Side-chain variants of a minibinder against a peptidylprolyl isomerase

The target was a peptidylprolyl isomerase, or possibly one domain of it, from a class of enzymes that interconvert cis and trans peptide bonds preceding proline. Its site comprised an exposed strand edge, neighbouring hydrophobic patches and several acidic side chains. All structures and outcomes described here were computed, and none was measured.

Target sequence: MAKYKLLYKLTHANGALADESGSAPFEFEIGDGQLDPCLESCIKEAEVGKLRTFLLGADEAFGAVHDEAIQVMNRSEFPDGFEIKIDTAVEFKTPTNESYVGCIDKIDGNDITVNFNHPLAGCDVVFQVEVLEKS

Starting minibinder, 82 residues: RLFLRGRAGGGRYVVFVSKEDYSPEELRRLAEALREYPELEIVEEPDGLYVEKYDPSRFNKYAAIMTLLRLARLIRRFFASQ

Co-folded model of the target and the binder:
């Protein structure tokens, strides 16, 4: 698998910065799970040493919102003392150590709606990338 | 059955790594490896490690979820490589 060293920014079409490489160049291999497949596809098209900007519609990016990933959980499934608040990001794990990250979308008494869709599902995005090295 | 392991809000990001799931030596190795990330604060408590990040510049909901997701993935990849 090809190895990359790159800089990137991922932005919602409304201007909100969702993700970026950070203070040092980001290193990864295609398929190592660090970046979503749609971003890997863009990176494969980029030339070393050039800034590329990809305008991705929702169907090209993170896909549609899937209703089955929107779960109504009972308040009792949250630890005592945890402040349940709309727009709080939460990570849950299973007994087999599988991780799911979601967002609290709605609070209706004891019914807590947690949205486990990718945060940019249903969104148009802008992906900016500069590949520094490819090996 | 799901167990709450992480949370993010107000630019603060926390993932808990429990002594119930990992040995003290595994936790020490994680803490050592995470020193390479100066943006992370590692808090050792009797029940495990709290891996924390504060980044008020990323207070929109998309950034909050993505940041927590990346932190959780980083920790999982570390243990998968052991």
């Amino acid at each position: 698998m090809a190895k990359y060293k790159l800089l990137y920014k991922l932005t919602h079409a409304n201007g909100a910065l969702a993700d970026e490489s950070g203070s040092a160049p980001f290193e990864f291999e295609i398929g190592d799970g660090q970046l979503d497949p749609c971003l890997e596809s863009c990176i494969k098209e980029a030339e070393v040493g050039k800034l590329r900007t990809f305008l991705l519609g929702a169907d090209e990016a993170f896909g549609a919102v899937h209703d089955e990933a929107i779960q109504v959980m009972n308040r009792s499934e949250f630890p005592d003392g945890f402040e349940i608040k709309i727009d709080t990001a939460v990570e849950f794990k299973t007994p087999t150590n599988e991780s799911y990250v979601g967002c609290i979308d709605k609070i209706d008494g004891n019914d807590i709606t947690v949205n486990f869709n990718h945060p940019l599902a249903g969104c148009d995005v802008v992906f900016q990338v500069e590949v520094l090295e490819k090996s | 059955r799901l167990f709450l392991r992480g949370r993010a809000g107000g630019g603060r990001y926390v993932v808990f790594v429990s002594k119930e799931d990992y040995s003290p030596e595994e936790l020490r190795r994680l803490a050592e490896a995470l020193r390479e990330y100066p943006e992370l604060e590692i808090v050792e408590e009797p029940d495990g490690l709290y891996v924390e990040k504060y980044d008020p510049s990323r207070f929109n909901k998309y950034a909050a979820i993505m940041t927590l997701l990346r932190l959780a993935r980083l920790i999982r990849r570390f243990f998968a490589s052991q």

In the starting model, the binder's first strand paired through Phe3, Arg5, Gly6 and Ala8 with the backbone of target Lys93, Glu91 and Ala89. The binder's second helix lay across target Ala89, Val101, Cys103 and Pro119 and reached Ala18 and Asp19. Each variant was made from the parent sequence, meaning the best-ranked binder at that point.

The first variant changed arginine 58 to proline and asparagine 60 to aspartate, and it ranked worse. These binder loop residues had hydrogen-bonded to the backbone of target Ala18 and Leu17, respectively, and Arg58 had formed a salt bridge with target Asp19. The variant could not be placed reliably, and the effects of its edits could not be separated.

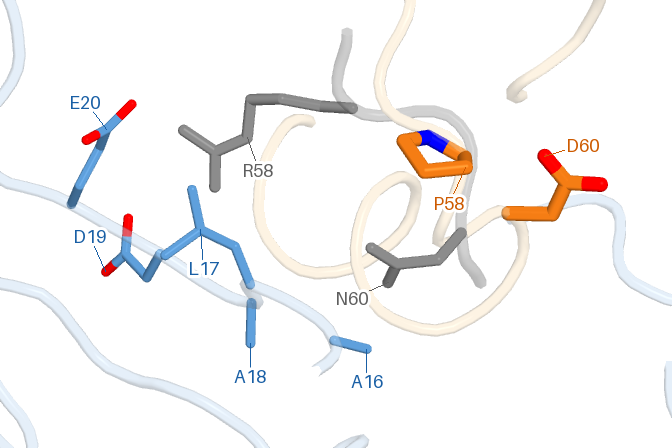
Arginine 58 to proline and asparagine 60 to aspartate, overlaid on the parent pose near target Leu17, Ala18 and Asp19, with old side chains gray, new ones orange and target residues blue. Here and below, any dashes link polar atoms that lie close in one sampled model; the text follows the consensus of the predictions, so the two can differ.

Changing tyrosine 22 to phenylalanine together with methionine 66 to glutamate ranked far worse. Binder Tyr22 had hydrogen-bonded to target Asn97, while binder Met66 had rested against target Ala18, Asp19 and Pro119. No dependable pose emerged. Either the missing hydroxyl or a new carboxylate beside that aspartate could have contributed.

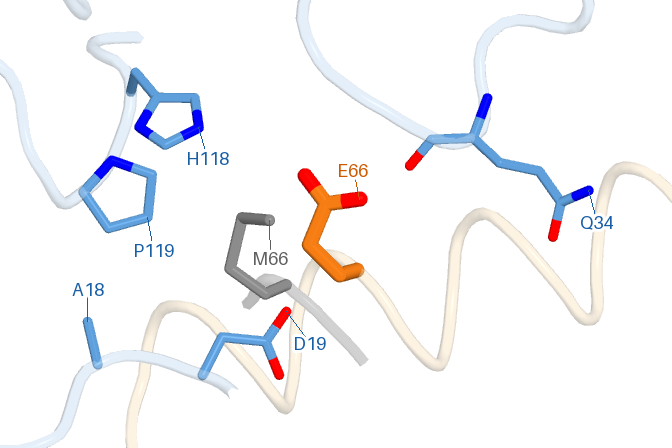
Methionine 66 to glutamate, beside target Ala18, Asp19 and Pro119.

With arginine 76 changed to leucine, the design ranked worse. The arginine, on the second helix, had only grazed target Asn97 and Ser99, and the variant's placement was uncertain. Such slight contacts did not explain the result.

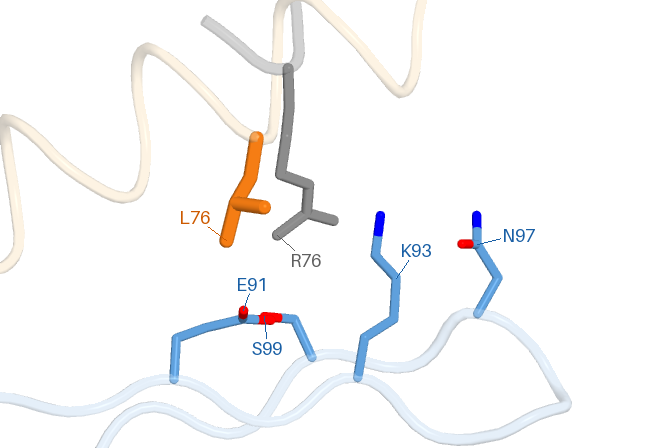
Arginine 76 to leucine, near target Asn97 and Ser99.

The edit of arginine 70 to glutamate ranked far worse. The arginine had made a hydrogen bond to target Tyr8 and a salt bridge to target Asp19. Reversing the charge probably turned attraction into repulsion, although there was no trustworthy pose to confirm this.

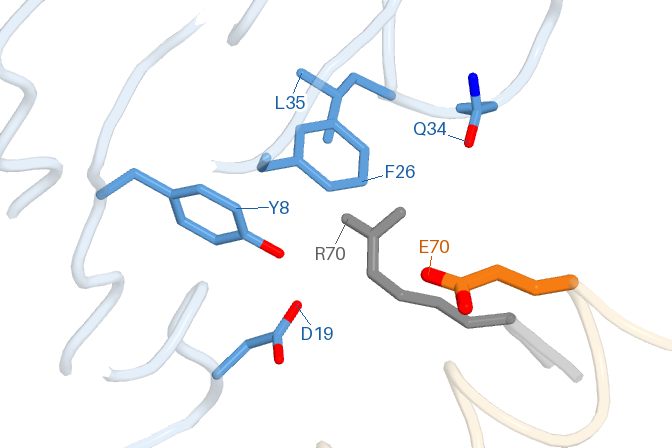
Arginine 70 to glutamate, with target Tyr8, Asp19 and Phe26.

Changing leucine 4 to proline ranked better and gave a new parent sequence. In the binder's first strand, the leucine had contacted target Pro79, Phe82, Val90 and Phe92. Proline exchanged the Val90 contact for one with target Phe78, and binder Arg70 gained contact with target Phe26. Proline lacks a backbone NH and often disrupts strands, but here its neighbours supplied the hydrogen bonds to the target, which may have left its compact ring free to nestle among the aromatics.

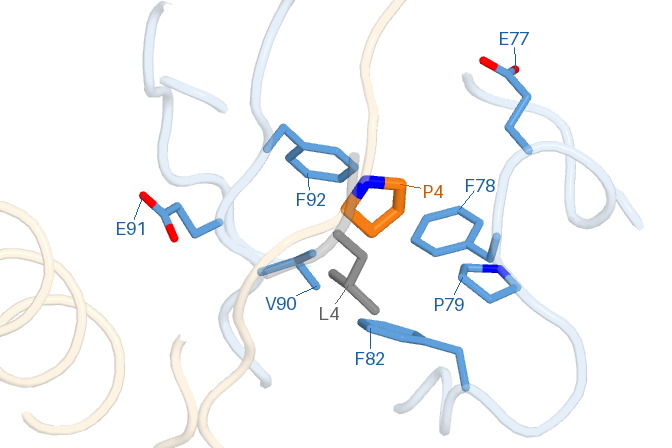
Leucine 4 to proline, among target Phe78, Pro79, Phe82 and Phe92.

On this parent, arginine 58 to alanine ranked worse. The salt bridge to target Asp19 disappeared, alanine found no lasting partner, and binder Arg70 lost contact with target Phe26. Both variants lacking binder Arg58 were thus consistent with a benefit from positive charge in this loop.

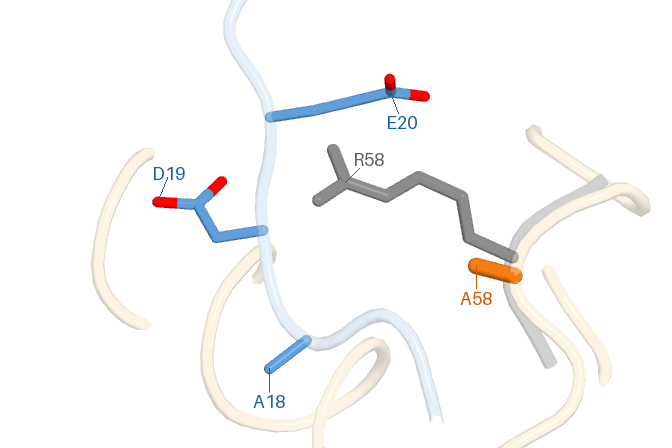
Arginine 58 to alanine, near target Ala18, Asp19 and Glu20.

A variant combining leucine 2 to tyrosine with tyrosine 22 to leucine ranked worse. Binder Leu2 had lain against target Phe92 and Phe116, whereas the new tyrosine met target Lys93. Binder position 22 lost its hydrogen bond to target Asn97, and binder Arg70 lost one to target Tyr8. Either edit could have been responsible.

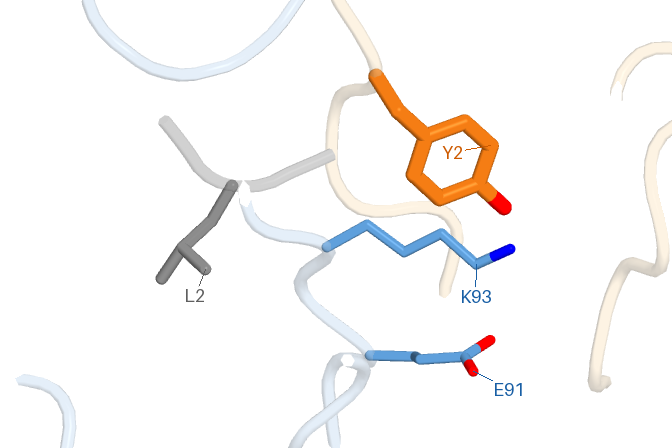
Leucine 2 to tyrosine, near target Glu91 and Lys93, with the parent overlaid on the variant pose.

Leucine 2 to glycine, made alongside leucine 68 to lysine, ranked worse. Glycine left only glancing contacts where the leucine had met target Phe92 and Phe116. Lysine stayed against target Ala89 and Val90, a nonpolar setting for a charged residue, but lost contact with target Glu91. The backbone pairing of binder Gly6 with that glutamate also lapsed. Neither edit was isolated.

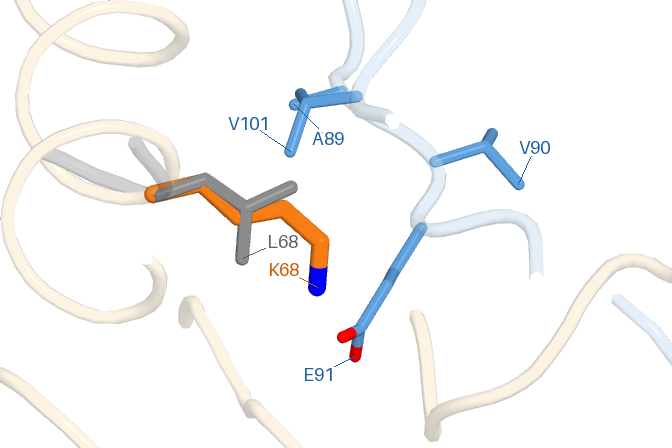
Leucine 68 to lysine, beside target Ala89, Val90 and Glu91.

Together, arginine 7 to tyrosine and isoleucine 65 to tyrosine ranked better, and both were carried forward. Binder Tyr7 kept the contact with target Phe82 and added hydrogen bonds to the backbone and side chain of target Glu83. On the helix, Tyr65 retained target Cys103 and Pro119, gave up Ala89 and reached Val101 and His118. Elsewhere, binder Lys61 gained a salt bridge to target Asp105, while some contacts around target His12 and Leu17 were lost. The broad rings plausibly covered the surface more fully, but the credit belonged to the pair.

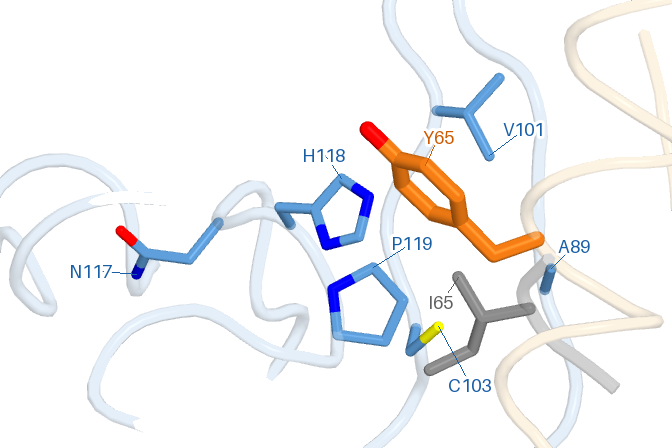
Isoleucine 65 to tyrosine, among target Val101, Cys103, His118 and Pro119.

The design ranked far worse on changing leucine 68 to arginine. This helix residue had sat against target Ala89, Val90 and Glu91, and the variant had no well-defined placement. A long, charged side chain was probably difficult to bury against the target strand.

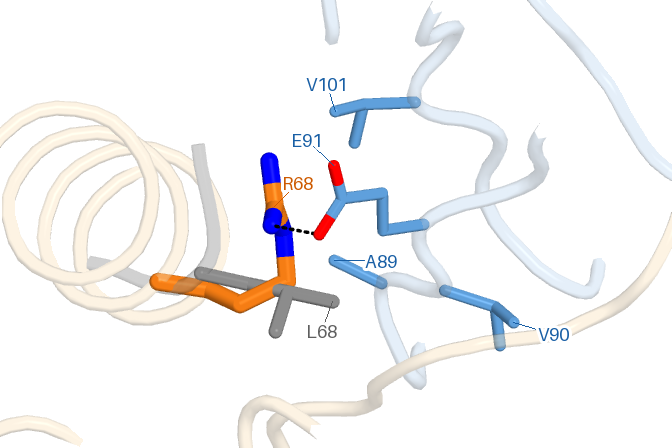
Leucine 68 to arginine, with target Ala89, Val90, Glu91 and Val101.

Glycine 6 to isoleucine ranked far worse than the parent sequence. The glycine backbone had hydrogen-bonded to both the backbone and side chain of target Glu91. Isoleucine instead pressed against target Ala89 and Glu91, the binder shifted, and its Phe3 lost backbone pairing with target Lys93. This suggested little room for a bulky side chain.

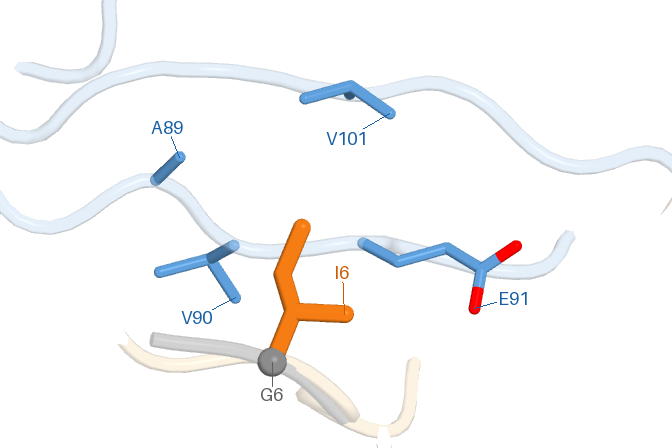
Glycine 6 to isoleucine, near target Ala89 and Glu91, with the parent overlaid on the variant pose.

Changing arginine 76 to histidine left the ranking about the same, so the parent sequence was retained. The arginine had by now formed a hydrogen bond to the backbone of target Asn97, whereas histidine made no persistent contact. That bond therefore seemed dispensable. Given the leucine result on an earlier parent, polarity may have mattered more here.

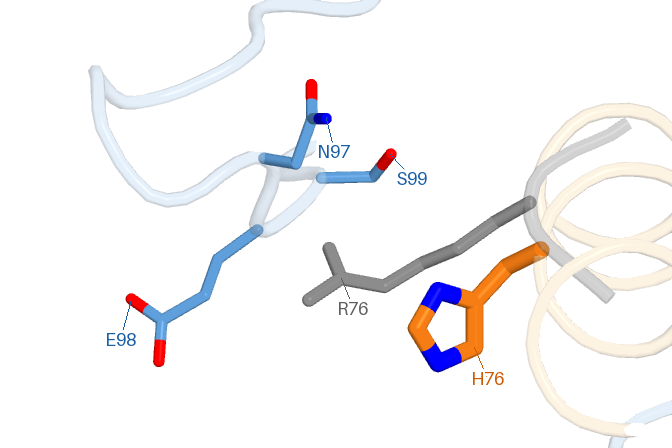
Arginine 76 to histidine, near target Asn97, Glu98 and Ser99.

The variant carrying proline 4 to tyrosine ranked far worse. Tyrosine still touched target Pro79 but met Val90 in place of Phe92. Along the strand, binder Gly6 lost its hydrogen bond to the side chain of target Glu91, and binder Tyr7 lost its bond to the backbone of target Glu83. Taken with leucine, this suggested a pocket suited to a compact residue.

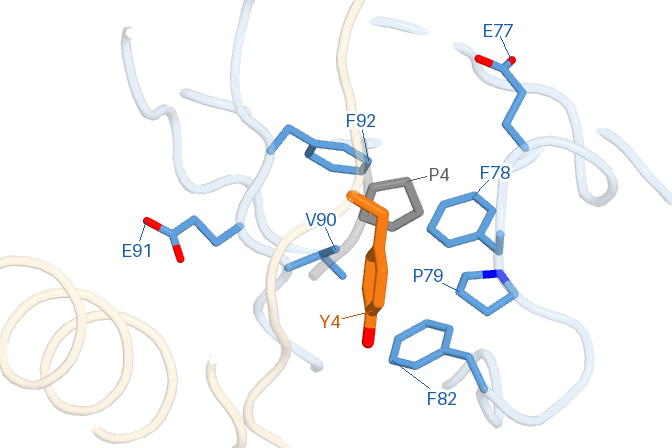
Proline 4 to tyrosine, among target Pro79, Phe82, Val90 and Phe92.

Tyrosine 65 to valine ranked worse. Valine contacted target Ala89, Cys103 and Pro119, as the original isoleucine had, and no longer reached Val101 or His118. Hydrogen bonds from binder Asn60 and Tyr62 returned but apparently did not compensate. The ring's longer reach seemed preferable to a short, branched side chain.

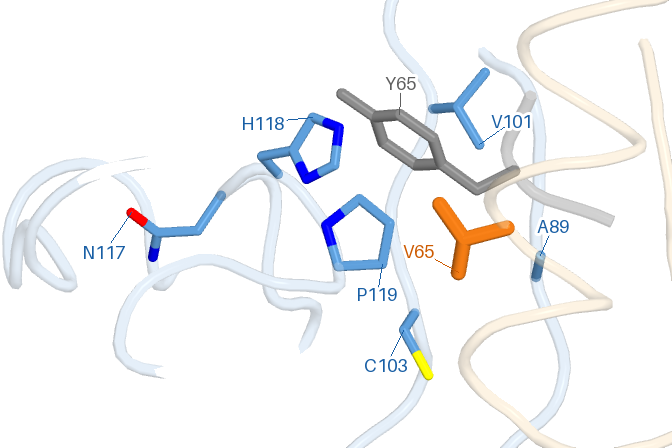
Tyrosine 65 to valine, with target Ala89, Val101, His118 and Pro119.

When glycine 6 was changed to methionine, the design ranked far worse. Methionine lay against target Glu91 and kept the backbone pairing, but the hydrogen bond to that residue's side chain was lost. Binder Tyr7 also lost part of its contact with target Glu83. Since flexible and branched replacements both fared poorly, bulk itself was the likely problem.

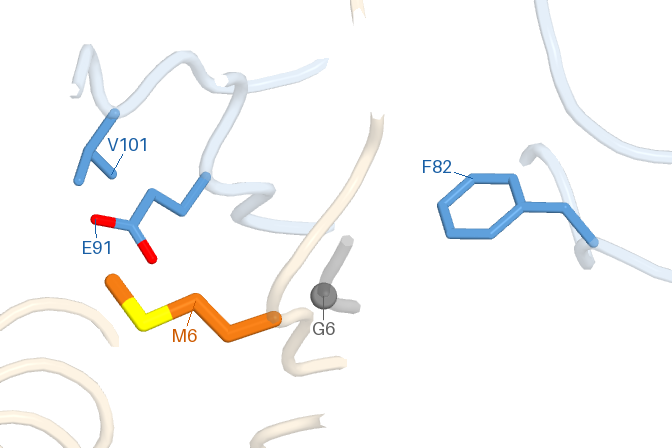
Glycine 6 to methionine, near target Phe82, Glu91 and Val101.

The edit of leucine 68 to isoleucine ranked worse. Isoleucine kept contact with target Glu91 but traded Ala89 and Val90 for Val101, and binder Gly6 and Tyr7 lost some hydrogen bonding. As the two side chains are isomers, shape appeared to matter here in addition to hydrophobicity.

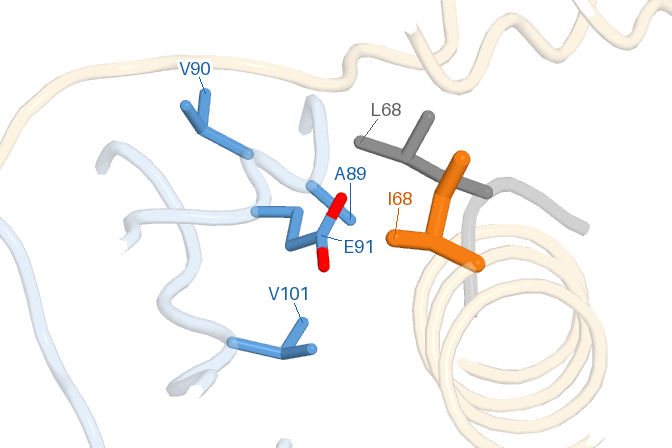
Leucine 68 to isoleucine, beside target Ala89, Val90, Glu91 and Val101.

Alanine 72 to arginine ranked better and entered the parent sequence. From the helix, alanine had simply touched target Glu91, and arginine added a salt bridge to it. Binder Asp21 also paired with target Lys93, binder Leu68 reached target Val101, and binder Arg76 hydrogen-bonded to target Ser99. The added charge pairing plausibly outweighed hydrogen bonds lost from binder Gly6, Tyr7 and Tyr22.

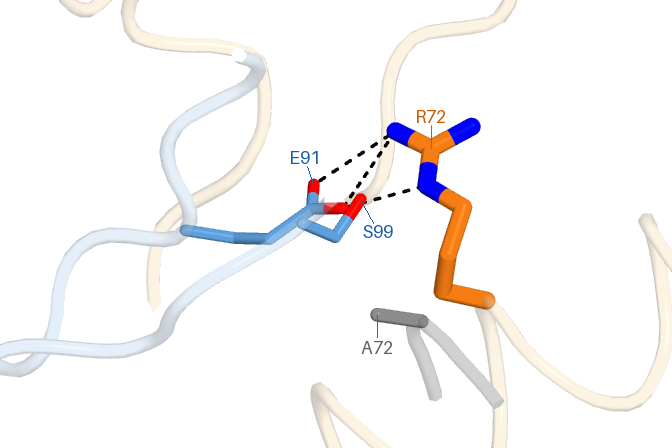
Alanine 72 to arginine, with target Glu91 and Ser99.

Changing arginine 72 to proline ranked far worse. The salt bridge vanished, leaving proline only brushing target Glu91. Binder Tyr7 lost its hold on target Glu83, and binder Lys61 lost a salt bridge to target Asp87. Besides removing the charge, proline may have distorted the helix, as it cannot donate a helical hydrogen bond.

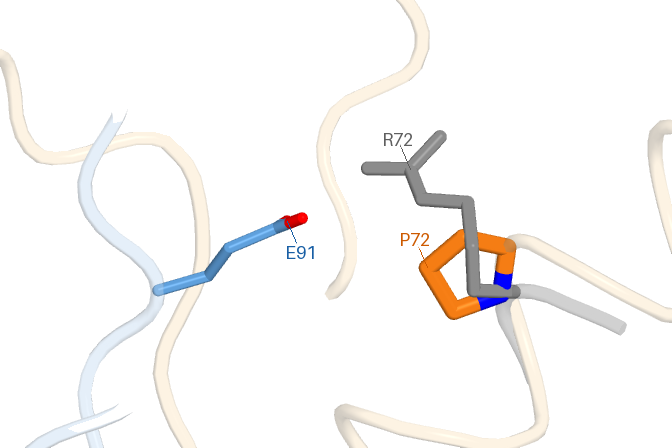
Arginine 72 to proline, near target Glu91, with the parent overlaid on the variant pose.

With tyrosine 7 changed to glutamine, the variant ranked worse. Tyrosine had lain against target Phe82, Glu83 and Thr88 and hydrogen-bonded to the glutamate side chain. Glutamine kept the Phe82 contact and bonded to the glutamate's backbone instead. A polar group apparently could not replace the broader packing of the ring.

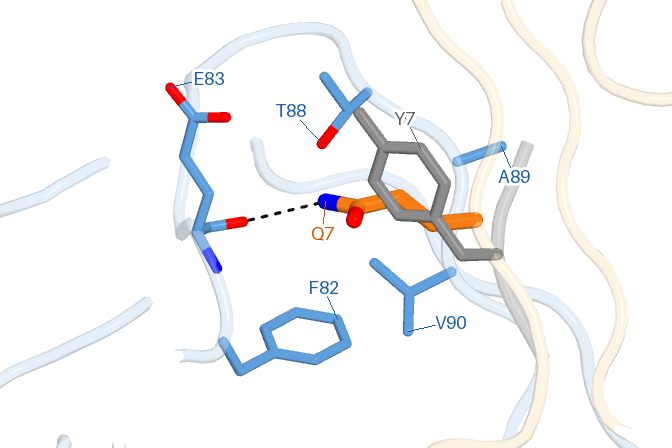
Tyrosine 7 to glutamine, beside target Phe82, Glu83 and Thr88.

The best design overall combined leucine 4 to proline, arginine 7 to tyrosine, isoleucine 65 to tyrosine and alanine 72 to arginine. It ranked far better than the starting design, and its interface was predicted with confidence.

Final sequence: RLFPRGYAGGGRYVVFVSKEDYSPEELRRLAEALREYPELEIVEEPDGLYVEKYDPSRFNKYAAYMTLLRLRRLIRRFFASQ

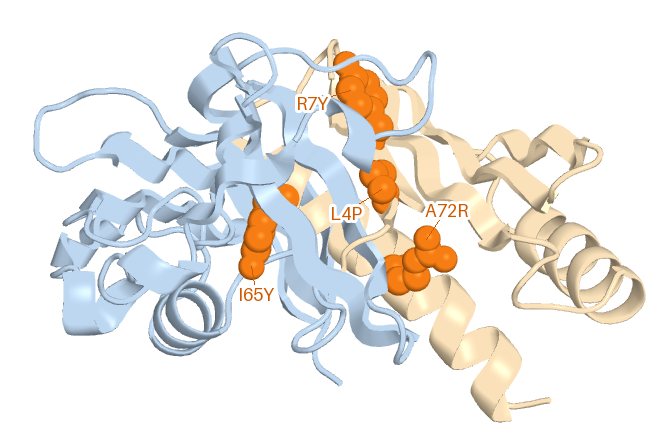
The whole final complex, with the target pale blue, the binder pale orange and side chains that differ from the start shown as orange spheres.

The predictions favored a binder strand paired with the backbone of target Ala89, Glu91 and Lys93. Along it, they preferred a compact proline at position 4 against the target's aromatic pocket, glycine at position 6, and tyrosine at position 7 for both packing and hydrogen bonding. Binder Leu2 covered target Phe92 and Phe116, although it was never edited alone.

On the binder helix, the predictions favored tyrosine at position 65 reaching target Val101 and His118, leucine at position 68 against target Ala89 and Val90, and arginine at position 72 opposite target Glu91. Position 76 accepted arginine or histidine. Binder Arg58 and Arg70 were preferred when tested, though their salt bridges to target Asp19 were absent from the final model. The changes to avoid, by these predictions, were bulk at binder positions 4 and 6, a short side chain at 65, charge or altered branching at 68, glutamate at 70, proline at 72 and leucine at 76.